Designing a minibinder for Daphnia 5'-nucleotidase

The target is 5'-nucleotidase from Daphnia, possibly a single domain of it: MDNLISLIPNLKLSHVHVKDWQNVGDKINKLIAGTHDKLQVIADFDFTLTKFHVDGVRKLSCHGVVENYSKLPDHYKLKSKEMFNKYYPIEIDQHLSVEEKIPLMIEWYDGAHELLEHSNLYKHDFALMVKENPIEFRDGTLQFMKDLNAANIPILVFSAGVGDVIDEALLANNLTQDNVKVISNYMTYNTEGKLVAFTDKLIHMYNKNETSIPHSSTYFQDLSHRHNVILLGDSLGDLQMSKGVEPPSTVLTIGFLNDKIEERLEKYKGEFDIVLVDDQSMDIPDAILKSVLANES

The starting design is an 83-residue minibinder: MSFFDLDENEENFRLFLKAFLEFLSKKYGDDSYLDLYDEIKDMDIDDIKEILEENLSDRQLNKFYQFFYMIFSHSSFFSFFFS

Computed backbone of the complex, before any changes:
Amino acid sequence: MDNLISLIPNLKLSHVHVKDWQNVGDKINKLIAGTHDKLQVIADFDFTLTKFHVDGVRKLSCHGVVENYSKLPDHYKLKSKEMFNKYYPIEIDQHLSVEEKIPLMIEWYDGAHELLEHSNLYKHDFALMVKENPIEFRDGTLQFMKDLNAANIPILVFSAGVGDVIDEALLANNLTQDNVKVISNYMTYNTEGKLVAFTDKLIHMYNKNETSIPHSSTYFQDLSHRHNVILLGDSLGDLQMSKGVEPPSTVLTIGFLNDKIEERLEKYKGEFDIVLVDDQSMDIPDAILKSVLANES
Amino acid sequence: MSFFDLDENEENFRLFLKAFLEFLSKKYGDDSYLDLYDEIKDMDIDDIKEILEENLSDRQLNKFYQFFYMIFSHSSFFSFFFS
């Protein structure tokens, strides 16, 4: 505890929550001992690498960037709003049973898929929509990514969001270096570049693991000497992202708790090694990374 | 407690199976999906999965598993659009 805090003073900040400080200390010491050579990073995108809110104003996810694109057809905008007004109250209703909600959520999800597939979007629209509503990265993310690249530390950006938006957001910020791999949900297009389908195999919170990575055995096998992992997420489903890493491994899990803090904090503390309450920066992951890099011979 | 406790997952799977096949019947105007449900509802989960693979299109099967997991993960498909 005292040695860890002397090394990384930011861990004592009041928004940093840890259930087992000895376990965190042991993991950080293993990361430091392994140096950059043994390290890989696995990170979610929406509200992990990006901000959840600024000054109380909620920021857009990748899907939100698509939804708020000014060139969406009027019929899309009207129908999308109609479905939200119909189904969102049902989703959040504490008085409805699971059995009562299921049919209505199926209607909503299916309607959303069909609406997107008839949106008249083209591949080039994704660059335009990101320019119109730029993704706001957490403070320090750009430097964190640059430091990873300079040290040749691979980062897997693993997202259930919209890969087409993620790619444009990374490109716009010059974050497309060879150490970055993006695994996400991509649109399909016809020969004219018109969007025809969202994706054939959807990445979601239950398959956000090696089974959703093409040639996943090759990716993690090529990194098999990198058995030290920093995992960054904002939801419990993100914890499975490291399951493809070759054992034995050390996985330090950092959870960004952005919302519903009183309801979720104890569950997050039980599952993530470090929980960061309403932290819109990369300060803690960056401090840990700097400790790994500073201890190299 | 995991949302996907084995007992809870099996019950949720059966609730979802009913709702999804009823949805397909309504969407395509095809009562054969209701007949399928009545045929398989009391089978073991592994047998149900095999029969779904034989009777649903690849797109329908992908939606089956995708929607099941989105509904029972406590993640909001709403965040798909607004967070």

All structures and binding effects described here are predicted by computer, and none has been measured in a laboratory.

1. The first candidate makes F82Y in the starting design, our initial baseline. F82, in binder helix 5, rests against target E67. Computed binding stays about the same, so the mutation is not kept. The tyrosine only grazes target E67 and S80, suggesting that its added hydroxyl finds little to do.

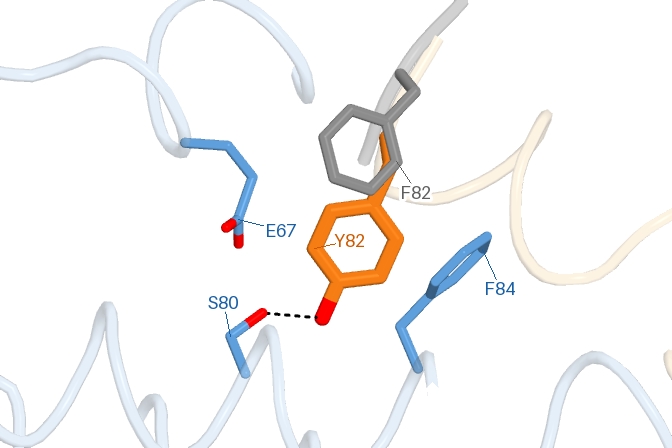
Binder mutation F82Y, with the old side chain in gray, the new one in orange, and target E67, S80 and F84 in blue. In every panel, a dashed line is a polar contact in that particular model; only those that persist from model to model count as bonds in the text.

2. S2T/N62S changes a loop residue with no steady target contact and a helix 4 asparagine that hydrogen-bonds to the backbone of target D200. Computed binding goes up, and this candidate becomes the baseline. T2 makes no steady contact here, while S62 sits against target L202 and bonds to its backbone. Binder R59 gains a hydrogen bond to the target's F198 backbone and a salt bridge with D200, and binder Y65 meets target Y206. The shorter serine may let the helix settle closer, though neither mutation is tested alone.

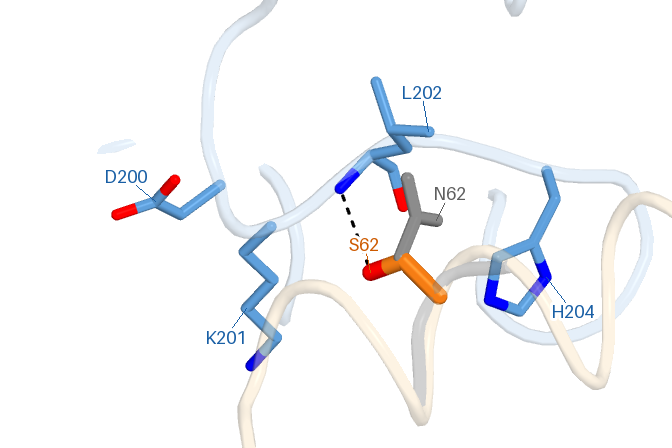
N62S beside target D200, K201, L202 and H204, with the old binder laid onto the new pose.

3. Y65F removes the hydroxyl from a helix 4 ring that lies against target H204 and Y206. The candidate is expected to be a stronger binder, so the baseline now carries S2T/N62S/Y65F. Phenylalanine keeps both neighbors, while binder D58 gains contact with target K201 and binder H74 loses a hydrogen bond to target E263. This aromatic patch may prefer a ring with no hydroxyl to pull away from water.

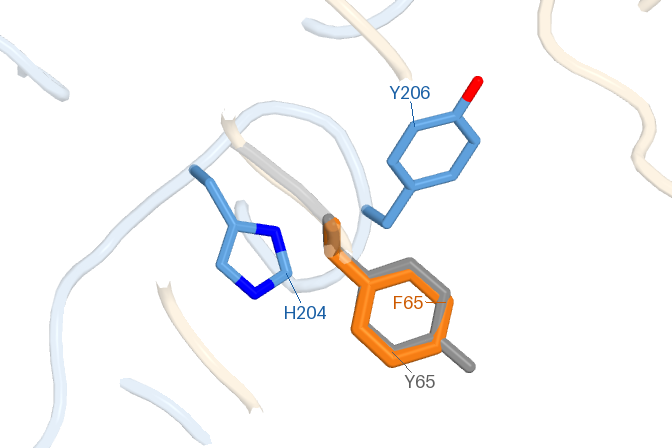
Y65F next to target H204 and Y206.

4. In F23Y/S76N, the helix 1 phenylalanine starts out against target I106, E107 and D110, and the loop serine just brushes target E91. Computed binding goes down sharply, and both mutations are dropped. Y23 keeps its neighbors and adds a hydrogen bond to D110, and N76 meets E91 more fully, but the binder's K63 and F67 lose target E114 and I106, respectively. These contacts do not readily explain so large a fall.

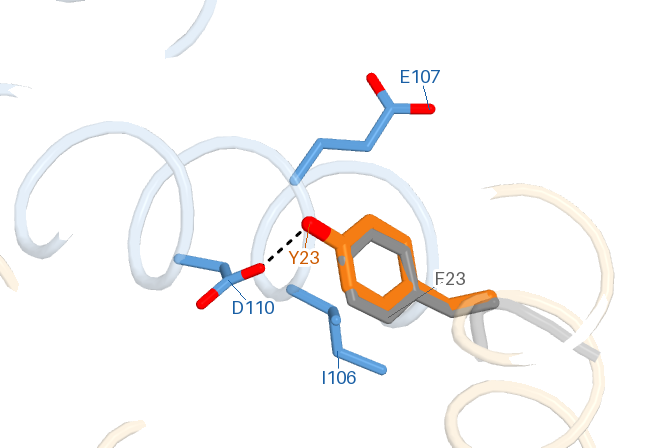
F23Y among target I106, E107 and D110.

5. K49V replaces a helix 3 lysine that has no lasting contact with the target. The mutation is predicted to be harmful and is left behind. Valine makes no steady contact either, yet binder D58 loses target D200 and K201, and binder R59 loses its bond to target F198. Valine is a poor helix former, so an indirect effect through the binder's fold is plausible.

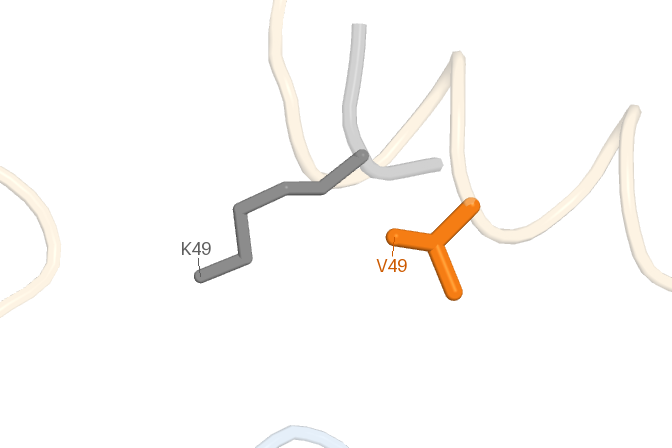
K49V, with no target residue near enough to draw.

6. F67Y/F81Y adds a hydroxyl to two rings. In helix 4, F67 touches target I106, Y109, D110 and H113; in helix 5, F81 touches target H63 and shares a backbone hydrogen bond with target G64. The pair is predicted to be harmless but no help, and the baseline stands. Y67 keeps Y109 and hydrogen-bonds to D110 while giving up I106 and H113, and Y81 contacts target H63, E67 and A112. Binder R59 trades links to target F198 and D200 for one to E114, so gains and losses may cancel.

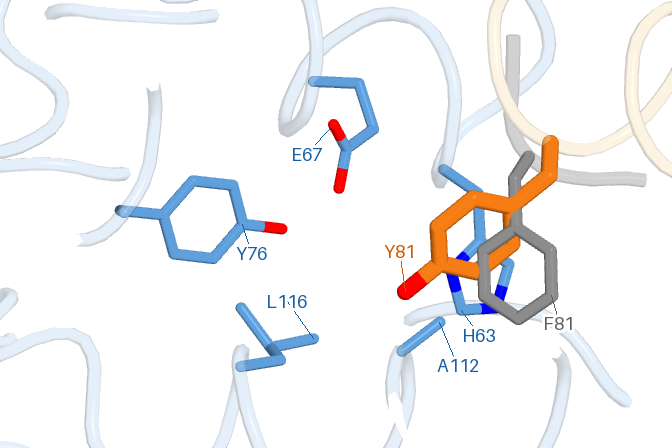
F81Y with target H63, E67, Y76, A112 and L116.

7. L6M/S83G alters both ends of the binder. L6 in helix 1 leans on target Y206, and the terminal S83 hydrogen-bonds to target R58 and, backbone to backbone, to L60. Computed binding hardly moves, and neither mutation is adopted. Methionine still reaches Y206, whereas glycine only skims L60, which suggests that the terminal hydrogen bonds contribute little.

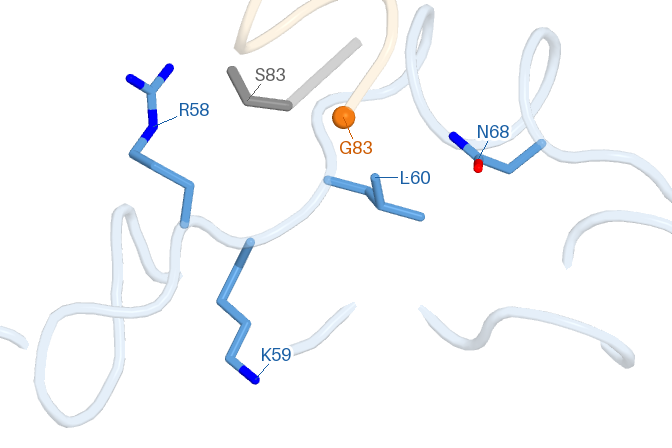
S83G near target R58, K59, L60 and N68.

8. S62N/F67Y changes two helix 4 residues: S62, which bonds to the backbones of target D200 and L202, and F67, which contacts target I106, Y109, D110 and H113. This candidate is expected to be a much weaker binder and is discarded. N62 lacks the L202 bond, Y67 again gives up I106 and H113 while bonding to D110, and binder D58 and R59 lose contacts around target F198 to K201. Because candidate 6 tolerates Y67, suspicion falls on the larger residue at 62, although it is not isolated.

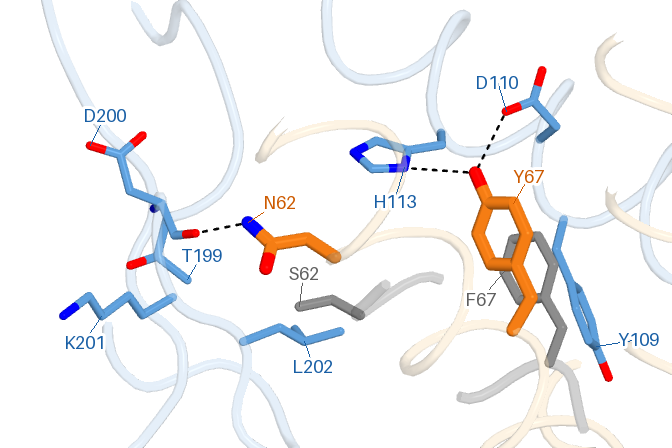
F67Y and S62N with target Y109, D110, H113 and T199 to L202.

9. F4E/F67Y combines the same change to F67, on the target helix around Y109, with an acid in place of loop residue F4, which touches target Y206 and G237. The combination is predicted to be very harmful, so the baseline is unchanged. E4 finds no steady partner, Y67 behaves as before, and binder Y69 loses target Y206 and S235. Glutamate is probably a poor substitute for a ring covering Y206, though Y67 may share the blame.

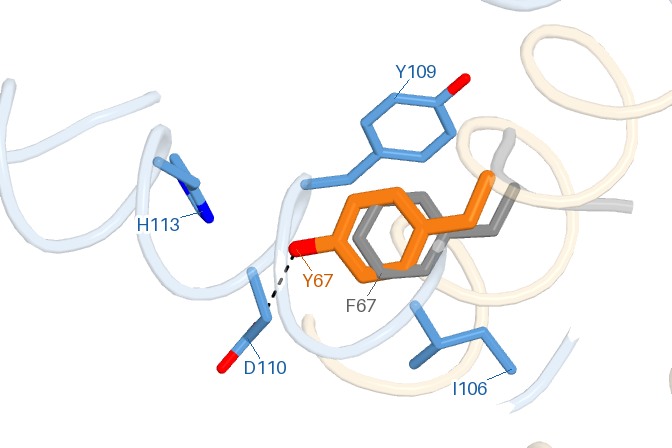
F67Y against target I106, Y109, D110 and H113.

10. S62V/F81T introduces two beta-branched residues, replacing the serine bonded to target D200 and L202 and the ring beside target H63. Computed binding goes down steeply, and the candidate is set aside. The binder shifts on the target, leaving V62 against target T199 and D200 and T81 against target F84. Valine's side chain cannot form serine's hydrogen bonds, and threonine cannot fill a ring's space, so either could drive the shift.

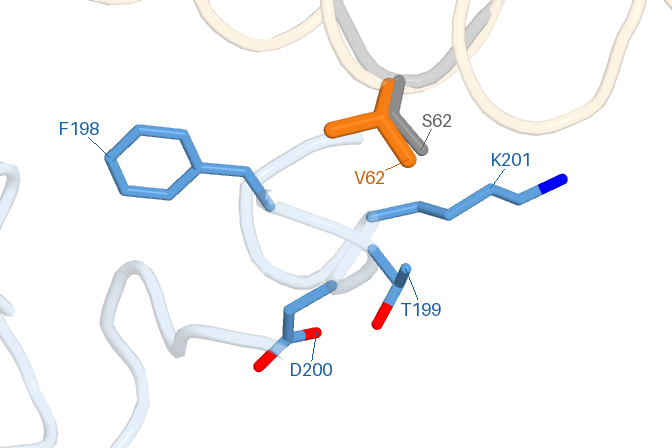
S62V beside target F198, T199, D200 and K201, with the old binder superimposed on the new pose.

11. F65L/I71V trims two hydrophobic residues of helix 4. F65 lies against target H204 and Y206, and I71 against target M105 and Y109. The expected result is a far weaker binder, which is not retained. L65 has no steady contact, V71 keeps only Y109, and binder F4 also leaves Y206. The smaller side chains seem unable to span the same surfaces, but their separate costs are unknown.

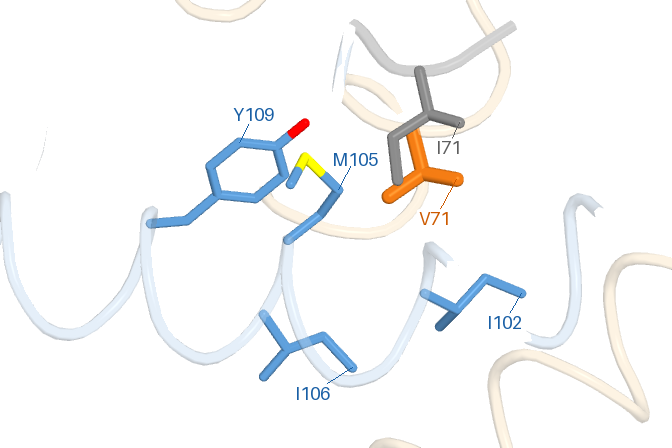
I71V among target I102, M105, I106 and Y109.

12. L6M now appears alone, at the leucine adjoining target Y206. Computed binding is essentially level, and leucine stays in the baseline. Methionine preserves the contact, probably because it is similarly sized and nonpolar. As in candidate 7, binder K63 loses its salt bridge to target E114, so that bridge looks dispensable.

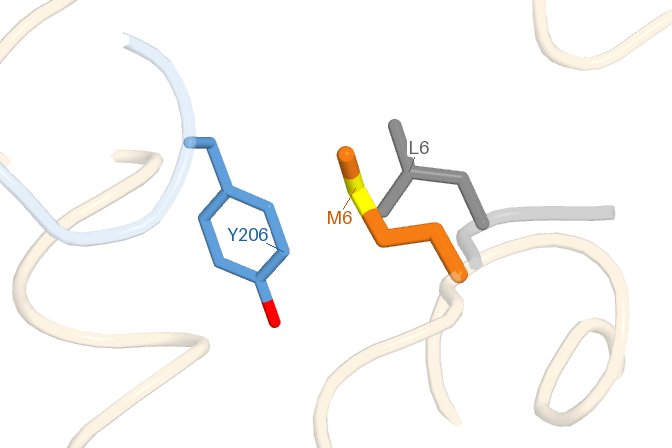
L6M alongside target Y206.

13. S62N/F81Y revisits the serine that bonds to the target's D200 and L202 backbones and the phenylalanine at target H63 and G64. Together the mutations are predicted to be strongly harmful, and neither is kept. N62 bonds to the backbones of target T199, D200 and L202, and Y81 bonds to target H113. However, binder D58 and R59 lose the same contacts as in candidate 8. Asparagine may hold this end of the helix out of place despite its hydrogen bonds, although a cost from Y81 cannot be excluded.

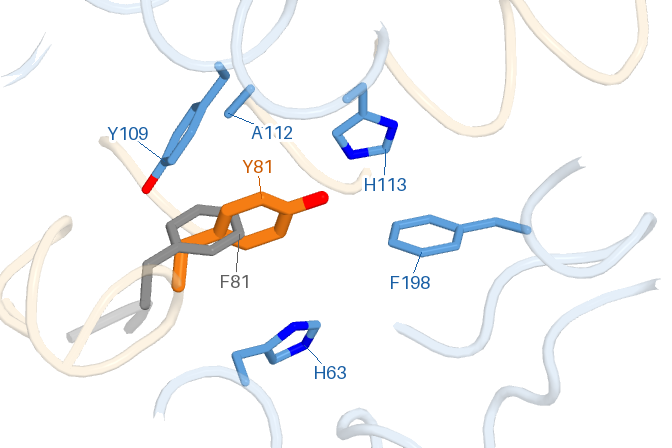
F81Y with target H63, Y109, A112, H113 and F198.

14. D58T/F72L acts on opposite ends of helix 4, where D58 touches target D200 and K201 and F72 covers target V98 and I102. Computed binding goes down by a wide margin, leaving the baseline in place. T58 retains only K201, and L72 leaves its hydrophobic partners for a glancing contact with target Y206. Uncovering V98 and I102 is a plausible cost, as is loosening the hold on D200.

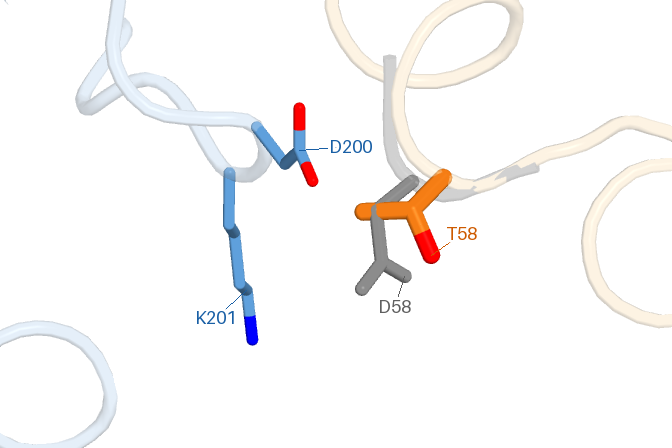
D58T next to target D200 and K201.

15. A19G/F65D removes a helix 1 methyl group nestled against target I102 and P103, and swaps the ring at target H204 and Y206 for an acid. A much weaker binder is expected, and the pair is rejected. The pose moves, with G19 only brushing target I102 and I106, and D65 scarcely reaching H204. Glycine may loosen the helix, while a short, charged aspartate probably suits the aromatic patch poorly.

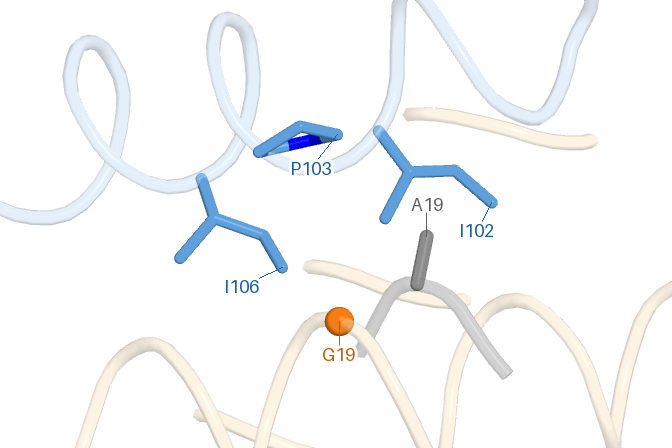
A19G near target I102, P103 and I106.

16. F23L/F67I makes two aromatic residues aliphatic. Both rings touch target I106 and D110, with F23 also reaching target E107 and F67 reaching target Y109 and H113. The change is predicted to be severely harmful and is not carried forward. L23 now contacts target P103 and I106, and I67 keeps only I106 and Y109. Binder A19 and F20 lose contacts too, hinting that one or both broad rings help seat the binder along this target helix.

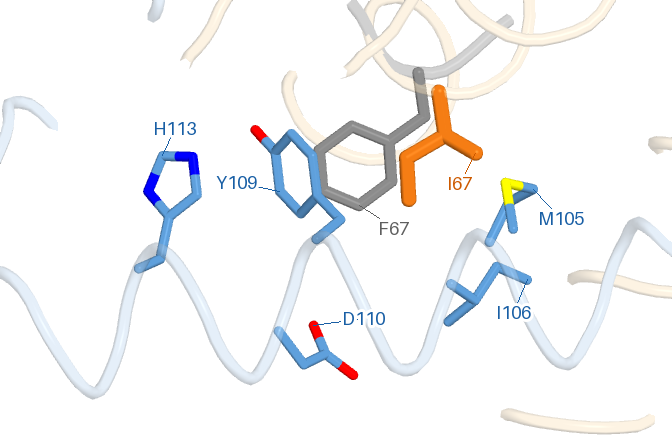
F67I with target M105, I106, Y109, D110 and H113.

17. I71R puts a positive charge in helix 4 where isoleucine meets target M105 and Y109. Computed binding goes down, so isoleucine remains. Arginine keeps both neighbors but comes close to the positive charge of target K101. Repulsion and the cost of placing a charge on a nonpolar surface probably outweigh a new salt bridge between binder E8 and target K267.

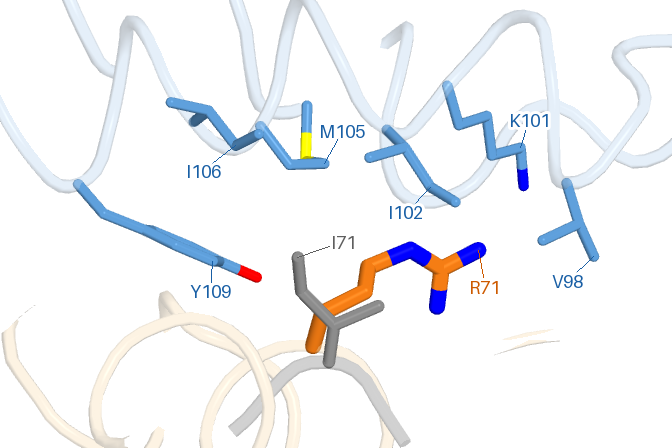
I71R among target V98, K101, I102, M105, I106 and Y109.

The best design overall is candidate 3, carrying S2T/N62S/Y65F. It is expected to be a much stronger binder than the starting design, and its interface is predicted with confidence.

Its sequence is: MTFFDLDENEENFRLFLKAFLEFLSKKYGDDSYLDLYDEIKDMDIDDIKEILEENLSDRQLSKFFQFFYMIFSHSSFFSFFFS

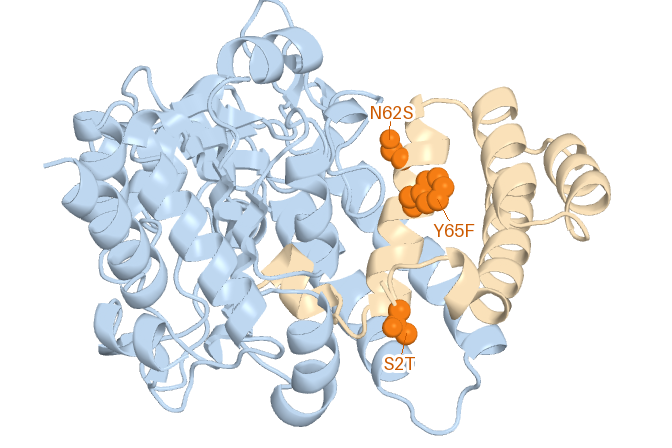
The whole final complex, with the target in pale blue, the binder in pale orange and the side chains changed by S2T/N62S/Y65F as orange spheres.

The predictions favor a binder that covers the target helix from V98 to H113 with hydrophobic side chains. That means phenylalanines at binder positions 23, 67 and 72, alanine at 19 and an uncharged residue such as isoleucine at 71. Alongside them, binder K27, R59 and K63 pair with the target's acidic D110, E114 and E117.

At target H204 and Y206, the predictions favor phenylalanine at binder position 65, with another ring at 4 and either leucine or methionine at 6. Beside the target's D200 to L202 loop, they favor a small hydrogen-bonding serine at binder position 62, with D58 and R59 engaged nearby. Binder positions 82 and 83 appear more forgiving.

The predictions argue against positive charge at binder position 71 and valine at 49. They also disfavor acids at 4 or 65, larger residues at 62 and smaller hydrophobic side chains in the main interface, though these lessons rest on paired mutations. Added hydrogen bonds alone do not reliably raise computed binding, so preserving the close fit of nonpolar surfaces appears to be the safer priority.